# Interface edits in an antibody Fv against a Nocardia PucR family regulator

The target is a PucR family transcriptional regulator from Nocardia, possibly a single domain of it.

Target sequence: MEYTLARSGAARADLAAVLNPLDDQPQLAQTLELYLDTDFNQLATARALYVHRNTVTYRLSRIHELTGFDPASTAGAVQLAAARMARRIHSGHFTG

Starting heavy and light variable domains: VH: EVQLVESGGGLVQPGGSLRLSCAASGFTFSNFSMTWVRQAPGKGLEWVSVIYTGGSTYYADSVKGRFTISRHNSKNTLFLQMNSLRAEDTAVYYCARLPNRKYMSVWGQGTTVTVSS VL: DIQMTQSPSSLSASVGDRVTITCRASQSVGTNLNWYQQKPGKAPKLLIFAANFRATGAPSRFSGSGSGTDFTLTISSLQPEDFATYYCQQNSDNSPPTFGQGTKLEIK

Structure prediction before any mutation:
């Protein structure tokens, strides 16, 4: 019980950090941003990046490998979207 | 060019101590959880310890209280302090990188620890 | 702790063969199951993560399947460089990581 709750609590504290593995991967980070902004649409993402759809599929698999969350699954995409929101709040970034 | 290099292994008597180091390069070290895994001669893999990006640490029951995992993020280095060593601690010790606590995505080549009288 | 049991412990096969290795968990791990390849004198290398996703650089002849307690690694057409020991490993949130005992794949 306490081990499980401690890991769950640490996971919530780490939510902003979920995307940190992409800091060294600017093409993957850009691909994820557009993927989330296009409501999880791989073809729209490929068009926005001016790349082939296979490039987006490959980059999404690399994002999965580096973050541990599958962007192509509903649960994974929601977790990555939540991580992006948490990262923006954690960084104190102003949009104005 | 992600690379992990272990060092600090050697021959030690039972009850002795060693400190293993793992030097990381080719990635932002502080962004990843890190783990130690060992392999006794001719045997399988055994997880030893993990340190998460937030600083939390966990240990296998077989090493709890004797081993301490730590990291210096500014020096890109992971450590394993091993005290009260026993013959059954004899193994090759690997460090490995974990994305978000999931799996061991990159491994070092290992450093050998031999505990014998 | 969750115990991982691999089958077989060793097997002999020829280049070109289809090879199947199984892994059973003592309790459900969902899809939190990874496969590693280890060649003699070398460190392990991640092949499959999250039950059925190939790691970067893993050849397409490797595939993983399963969920819950029963998992399979398949090599569709064995190549000379595939002779190695293979380990499964669970990373369920409720358990320390544990590995199977390994499956040694040898040239027939």
């Amino acid at each position: 019980m306490e081990y499980t709750l401690a890991r769950s609590g640490a996971a919530r504290a780490d939510l902003a950090a979920v995307l940190n593995p992409l800091d060294d991967q600017p093409q993957l980070a850009q691909t994820l941003e557009l993927y989330l902004d296009t409501d999880f649409n791989q073809l729209a993402t490929a068009r926005a990046l001016y790349v082939h759809r296979n490039t987006v599929t490959y980059r999404l698999s690399r994002i999965h490998e580096l973050t541990g969350f599958d962007p192509a699954s509903t649960a994974g995409a929601v977790q990555l979207a939540a991580a992006r929101m948490a990262r923006r709040i954690h960084s104190g970034h102003f949009t104005g | 060019e992600v690379q992990l290099v272990e060092s600090g292994g050697g021959l030690v008597q039972p009850g002795g101590s060693l400190r293993l180091s793992c030097a990381a390069s080719g990635f932002t070290f502080s962004n990843f959880s890190m783990t130690w895994v060992r392999q006794a001669p001719g045997k399988g893999l055994e997880w030893v310890s993990v340190i998460y990006t937030g600083g939390s640490t966990y240990y296998a029951d077989s090493v709890k209280g004797r081993f301490t995992i730590s990291r210096h993020n500014s020096k890109n280095t992971l450590f394993l302090q091993m005290n009260s060593l026993r013959a059954e601690d004899t193994a090759v010790y690997y460090c490995a990188r974990l994305p978000n606590r999931k799996y061991m995505s990159v491994w070092g080549q290992g450093t050998t620890v031999t505990v014998s009288s | 702790d969750i115990q991982m049991t691999q089958s077989p412990s060793s097997l002999s096969a020829s280049v070109g063969d289809r090879v199947t290795i199984t892994c059973r968990a003592s309790q459900s791990v969902g899809t939190n199951l990874n496969w590693y390849q280890q060649k003699p004198g070398k460190a392990p290398k991640l092949l499959i993560f999250a039950a059925n996703f190939r790691a970067t650089g893993a050849p397409s002849r490797f595939s993983g399947s399963g969920s819950g307690t029963d998992f399979t690694l398949t090599i569709s057409s064995l190549q000379p460089e595939d002779f190695a020991t293979y380990y499964c490993q669970q990373n369920s949130d409720n358990s320390p990581p544990t590995f199977g005992q390994g499956t040694k794949l040898e040239i027939k």

The site is mostly helical, spanning target Asp14 to Asp24 and Arg62 to Thr67, followed by a loop from Gly68 to Asp70. Numbering is sequential along each chain, and antibody residues are marked heavy or light. All structures and binding effects are computed predictions, not measurements.

## Light F49Y

Light F49Y greatly reduces predicted binding relative to the starting design. This framework phenylalanine rests against target His64 and Glu65, whereas the mutant cannot be placed reliably. Tyrosine adds only a hydroxyl, suggesting that the spot lacks room or a hydrogen-bond partner for it.

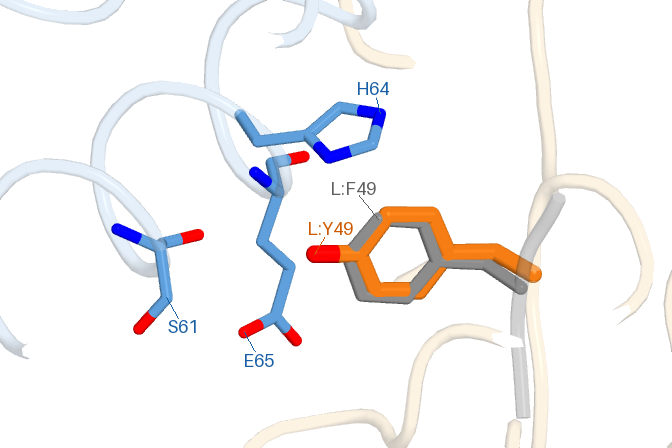
Light F49Y near target Ser61, His64 and Glu65, with the old side chain gray, the new orange and the target blue. In every panel, a dashed line is a polar contact in that particular model; a bond that most other predictions lack is treated as absent in the text.

## Light N94S

Predicted binding is essentially unchanged by light N94S, and the starting design remains the current lead. In CDR-L3, asparagine grazes target Thr4 and serine grazes target Tyr3, so neither probably contributes much.

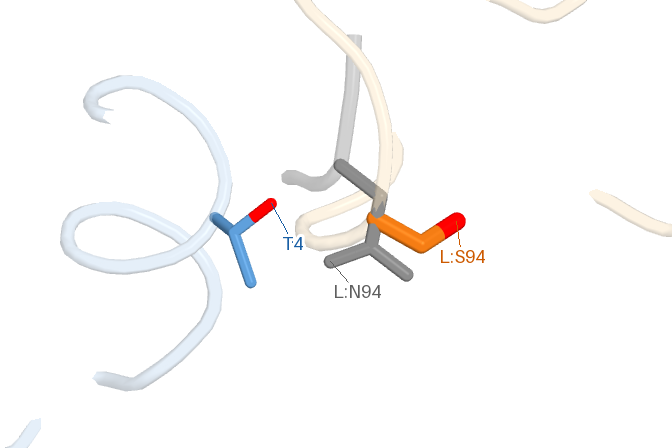
Light N94S beside target Thr4.

## Heavy N100D

With heavy N100D, the modelled interaction gets much weaker. The CDR-H3 asparagine lies against target Val18 and Thr67 and hydrogen-bonds to the backbone of both; the mutant's placement is uncertain. Aspartate is similar in size, so its charge or its inability to donate hydrogen bonds is the likely cause.

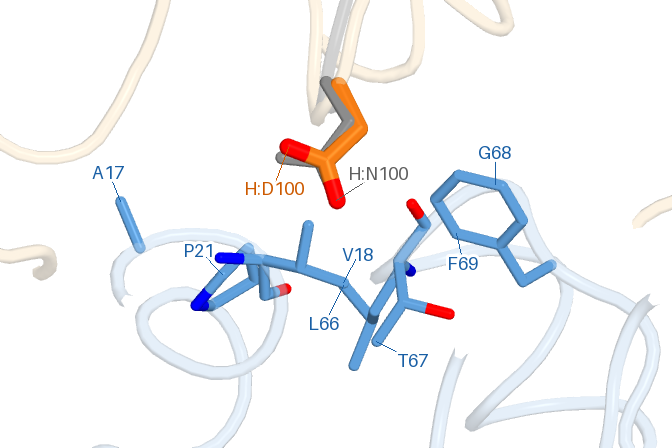
Heavy N100D overlaid on the earlier pose, near target Val18 and Thr67.

## Heavy T28D

The heavy T28D mutant is a poorer predicted binder. This CDR-H1 threonine hydrogen-bonds to target Asp24 through both side chain and backbone. No dependable complex emerges with aspartate, which plausibly repels the target carboxylate.

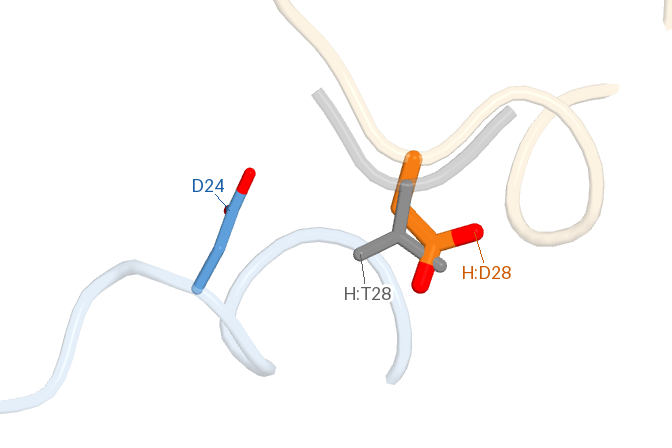
Heavy T28D beside target Asp24.

## Heavy Y103N

Heavy Y103N is expected to hurt binding severely. The CDR-H3 tyrosine hydrogen-bonds to the backbone of target His64 and Glu65 and leans on the latter. The mutant has no well-defined binding mode, perhaps because asparagine lacks the ring's reach and packing surface.

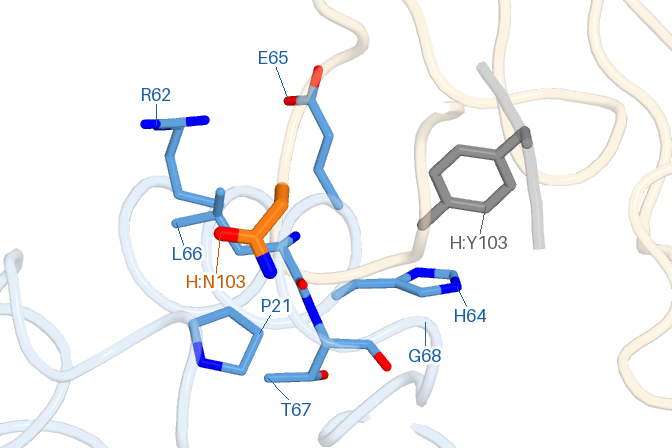
Heavy Y103N overlaid on the earlier pose, near target His64 and Glu65.

## Heavy G54N and light P97Y

Together, heavy G54N and light P97Y improve predicted binding, and this mutant becomes the current lead. Neither original residue contacts the target steadily. Heavy Asn54 in CDR-H2 now brushes target Asp14, while light Tyr97 in CDR-L3 still has no consistent contact.

The antibody also shifts. Heavy Lys102 gains packing with target Phe69, while heavy Asn100, heavy Tyr103 and light Phe53 lose packing with target Thr67, Glu65 and Asp70, respectively. These contacts do not clearly explain the gain, and neither edit can be credited alone.

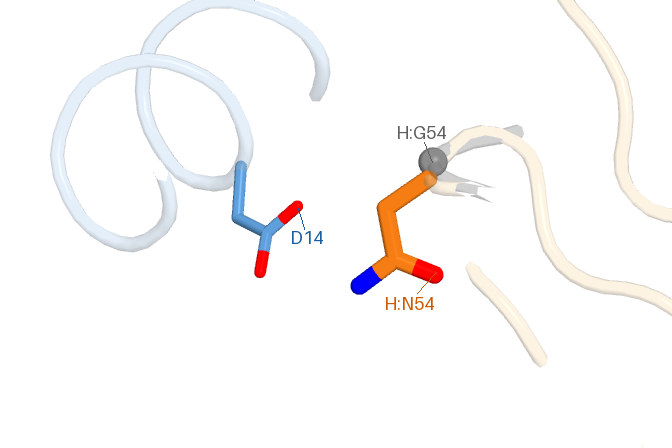
Heavy G54N beside target Asp14.

## Heavy N31H and N54H

Combining heavy N31H and N54H reduces predicted binding. In CDR-H1, heavy His31 keeps the asparagine's contacts with target Asn20 but trades a hydrogen bond to target Asp23 for packing. Heavy His54 turns a glancing contact with target Asp14 into packing and a hydrogen bond.

Elsewhere, packing with target Glu65 and Asp70 returns, but heavy Asn100 loses target Val18 and heavy Lys102 loses target Phe69. The bulkier rings may seat the loops less favorably, though their effects cannot be separated.

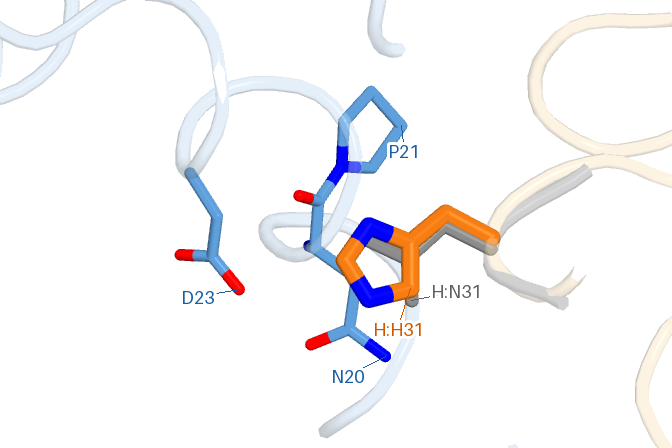
Heavy N31H near target Asn20, Pro21 and Asp23.

## Heavy F27D

Heavy F27D leaves predicted binding about the same and is not retained. The CDR-H1 phenylalanine only skims target Asp24, and aspartate puts a like charge nearby. The position may be peripheral enough for water to screen the repulsion.

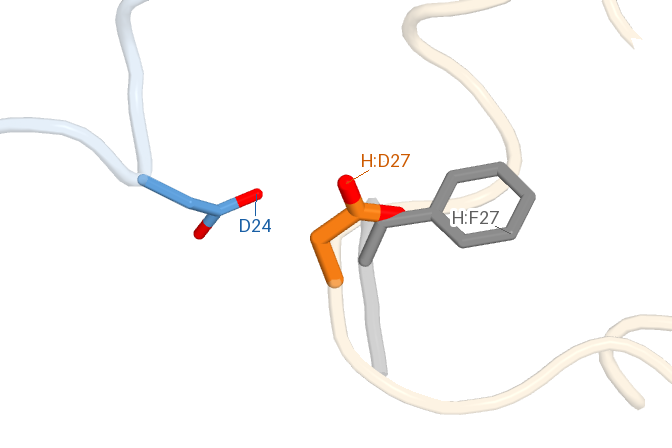
Heavy F27D beside target Asp24.

## Light F53L

Light F53L gives a much poorer predicted binder. Both side chains at this CDR-L2 position contact target His64, but in the mutant heavy Tyr103 loses its hydrogen bond to that histidine's backbone. A flat aromatic ring may fit the imidazole better and help align the neighboring contacts.

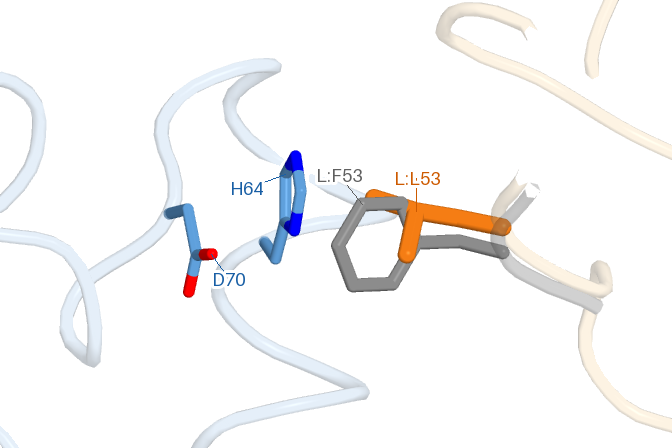
Light F53L near target His64 and Asp70.

## Heavy N100Y

Predicted binding falls sharply with heavy N100Y. In the current lead, the asparagine hydrogen-bonds to the target backbone at Val18 and Thr67 and nestles against Val18 and Phe69. The mutant cannot be positioned with confidence, and tyrosine is probably too large for this space.

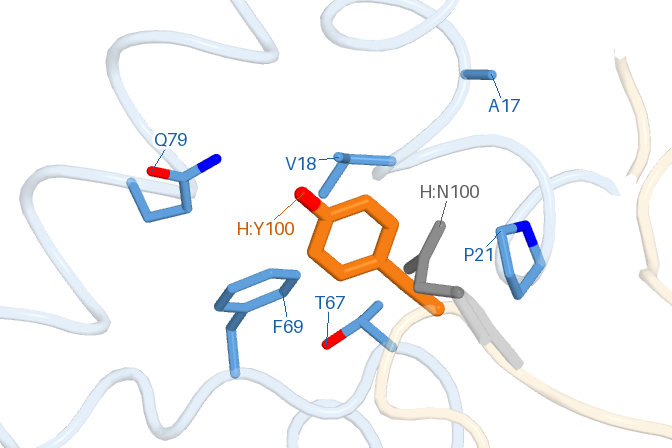
Heavy N100Y overlaid on the earlier pose, near target Val18, Thr67 and Phe69.

## Heavy P99I

With heavy P99I, the modelled interaction gets stronger, and the edit joins heavy G54N and light P97Y in the current lead. Like proline, the CDR-H3 isoleucine sits against target Leu66 and Thr67. Heavy Asn31 gains a backbone hydrogen bond to target Asn20, heavy Asn54 bonds to target Asp14, and heavy Asn100 regains packing with target Thr67.

In exchange, heavy Asn100 releases target Val18 and heavy Lys102 leaves target Phe69. Isoleucine may preserve the hydrophobic contact while freeing the backbone from proline's constraint, letting the loops settle differently.

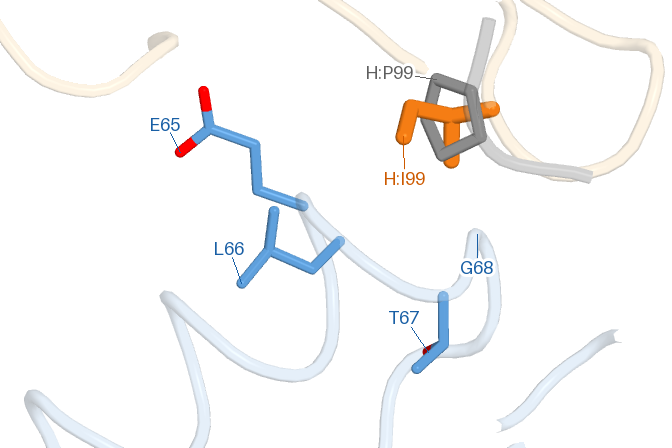
Heavy P99I near target Leu66 and Thr67.

## Light A55M and T56K

Light A55M with T56K strongly reduces predicted binding. In CDR-L2, light Ala55 grazes target Glu65, and light Thr56 hydrogen-bonds to target Arg62 and Glu65. The mutant yields no reliable complex. Lysine could break these bonds and repel the arginine, or methionine could crowd the loop.

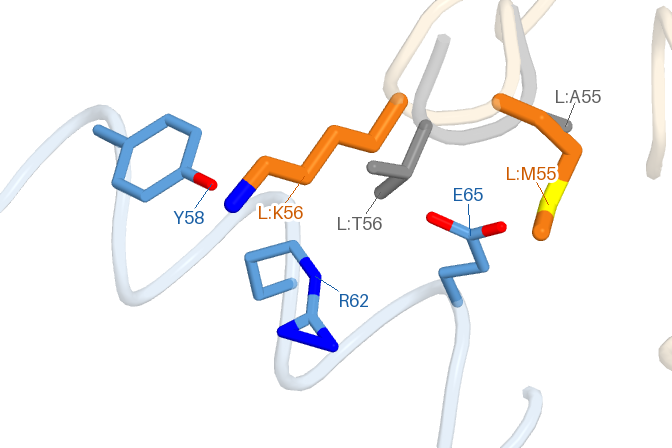
Light A55M and T56K overlaid on the earlier pose, near target Tyr58, Arg62 and Glu65.

## Heavy R97K

The heavy R97K mutant is a far poorer predicted binder. Arginine, at the base of CDR-H3, makes only marginal contact with target Leu66, and lysine has no steady contact. Target Asp14 loses its salt bridge to heavy Arg101 and its hydrogen bond to heavy Asn54, and the heavy Asn31 backbone no longer bonds to target Asn20. Since charge is conserved, arginine's shape and hydrogen bonding may support the loops from within.

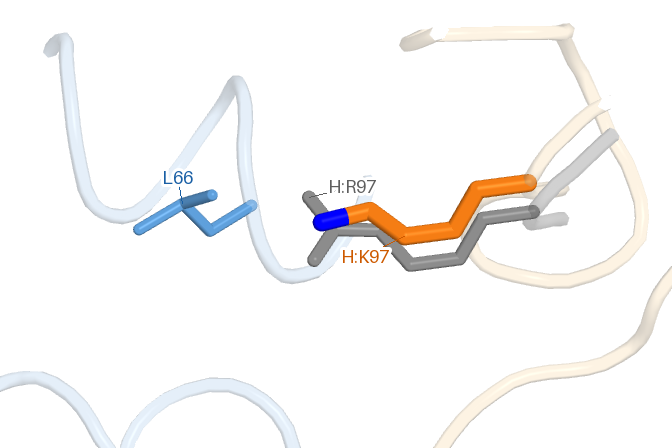
Heavy R97K beside target Leu66.

## Heavy N100I and light A55P

Pairing heavy N100I with light A55P makes the modelled interaction much weaker. Heavy Asn100 touches target Thr67 and bonds to its backbone, while light Ala55 skims target Glu65; the mutant's contacts are uncertain. Isoleucine's side chain cannot hydrogen-bond and proline may distort CDR-L2, so either could be responsible.

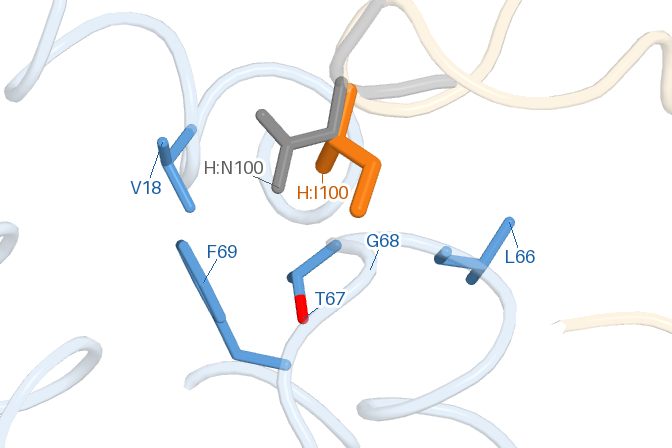
Heavy N100I overlaid on the earlier pose, near target Val18, Thr67 and Phe69.

## Heavy N31S and Y103F

Heavy N31S and Y103F together are expected to hurt binding greatly. Heavy Asn31 hydrogen-bonds to target Asn20 and Asp23, and heavy Tyr103 to the target Glu65 backbone. The mutant has no trustworthy placement. Serine's shorter reach, phenylalanine's missing hydroxyl, or both may account for this.

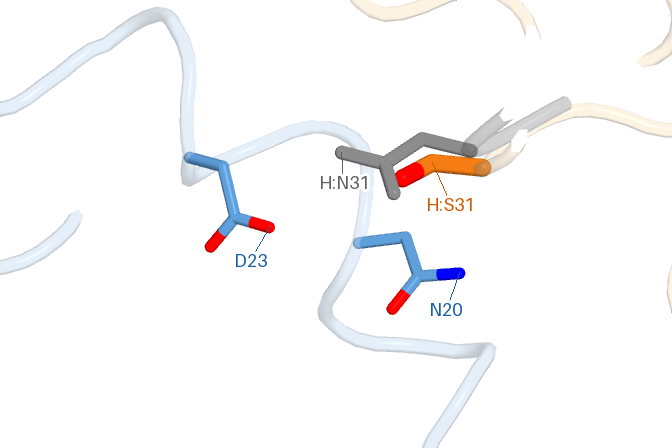
Heavy N31S overlaid on the earlier pose, near target Asn20 and Asp23.

## Heavy K102G

Predicted binding is reduced by heavy K102G. The CDR-H3 lysine rests on target Gly68, whereas glycine makes no lasting contact. The antibody shifts, heavy Asn54 loses its bond to target Asp14, and heavy Asn100 loses target Thr67. Lost packing and added loop flexibility may both contribute.

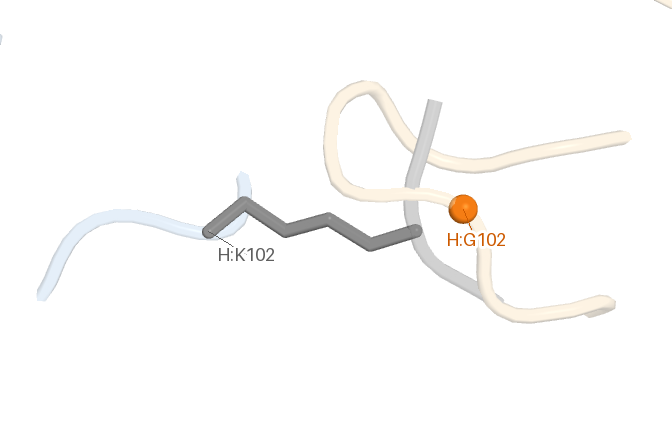
Heavy K102G with the earlier antibody overlaid on the new pose and no target residue close enough to draw.

## Heavy R97P and light T56N

Heavy R97P with light T56N gives a poorer predicted binder, so the current lead stands. Proline loses the arginine's faint contact with target Leu66. Light Asn56 keeps its backbone bond to target Glu65 and touches target Arg62, but lacks threonine's side-chain hydrogen bonds to both. Those losses or altered support for CDR-H3 could explain the result.

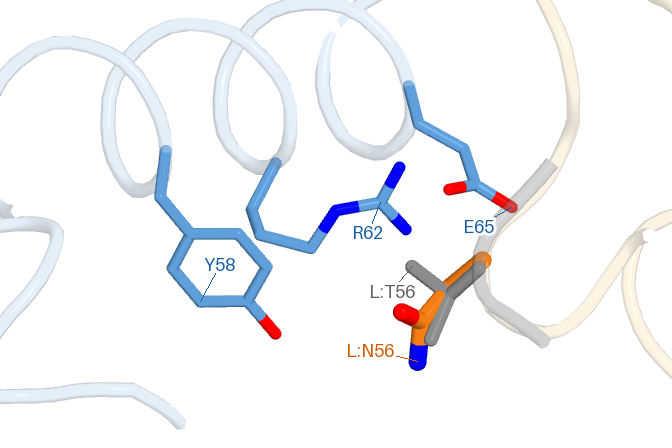
Light T56N near target Tyr58, Arg62 and Glu65.

## The resulting design and what the target favors

The best design carries heavy G54N, heavy P99I and light P97Y. It is a far better predicted binder than the start, with a confidently modelled interface.

Final sequence: VH: EVQLVESGGGLVQPGGSLRLSCAASGFTFSNFSMTWVRQAPGKGLEWVSVIYTNGSTYYADSVKGRFTISRHNSKNTLFLQMNSLRAEDTAVYYCARLINRKYMSVWGQGTTVTVSS VL: DIQMTQSPSSLSASVGDRVTITCRASQSVGTNLNWYQQKPGKAPKLLIFAANFRATGAPSRFSGSGSGTDFTLTISSLQPEDFATYYCQQNSDNSPYTFGQGTKLEIK

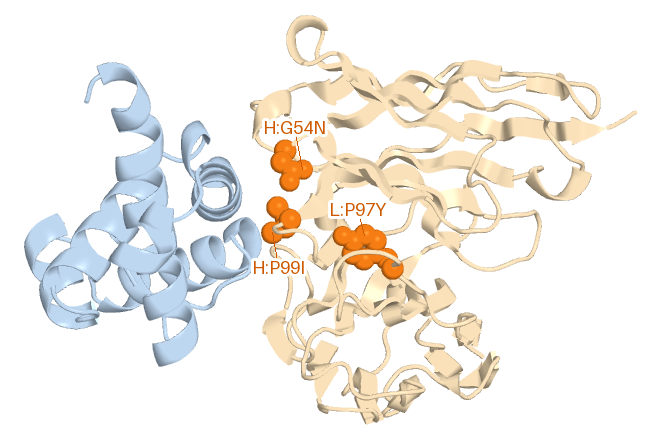
The final complex, with the target pale blue, the antibody pale orange and the edited side chains as orange spheres.

Along the target stretch from Asp14 to Asp24, the predictions favor hydrogen-bond donors and complementary charge. Heavy Thr28 meets target Asp24, heavy Asn31 meets target Asn20 and Asp23, and heavy Asn54 and Arg101 share target Asp14. Heavy Phe32 adds packing against target Pro21.

Around target Glu65 to Gly68, they favor hydrophobic heavy Ile99, the compact neutral amide of heavy Asn100, a side chain at heavy 102, and the long reach of heavy Tyr103. Heavy Arg97 appears to support this loop. The light chain is best served by phenylalanines at 49 and 53 against target His64, and by threonine at 56 bonding to target Arg62 and Glu65.

The predictions argue against aspartate at heavy 28 or 100, a bulky ring at heavy 100, and glycine at heavy 102. Even conservative edits, such as light F49Y and heavy R97K, can carry a large predicted cost.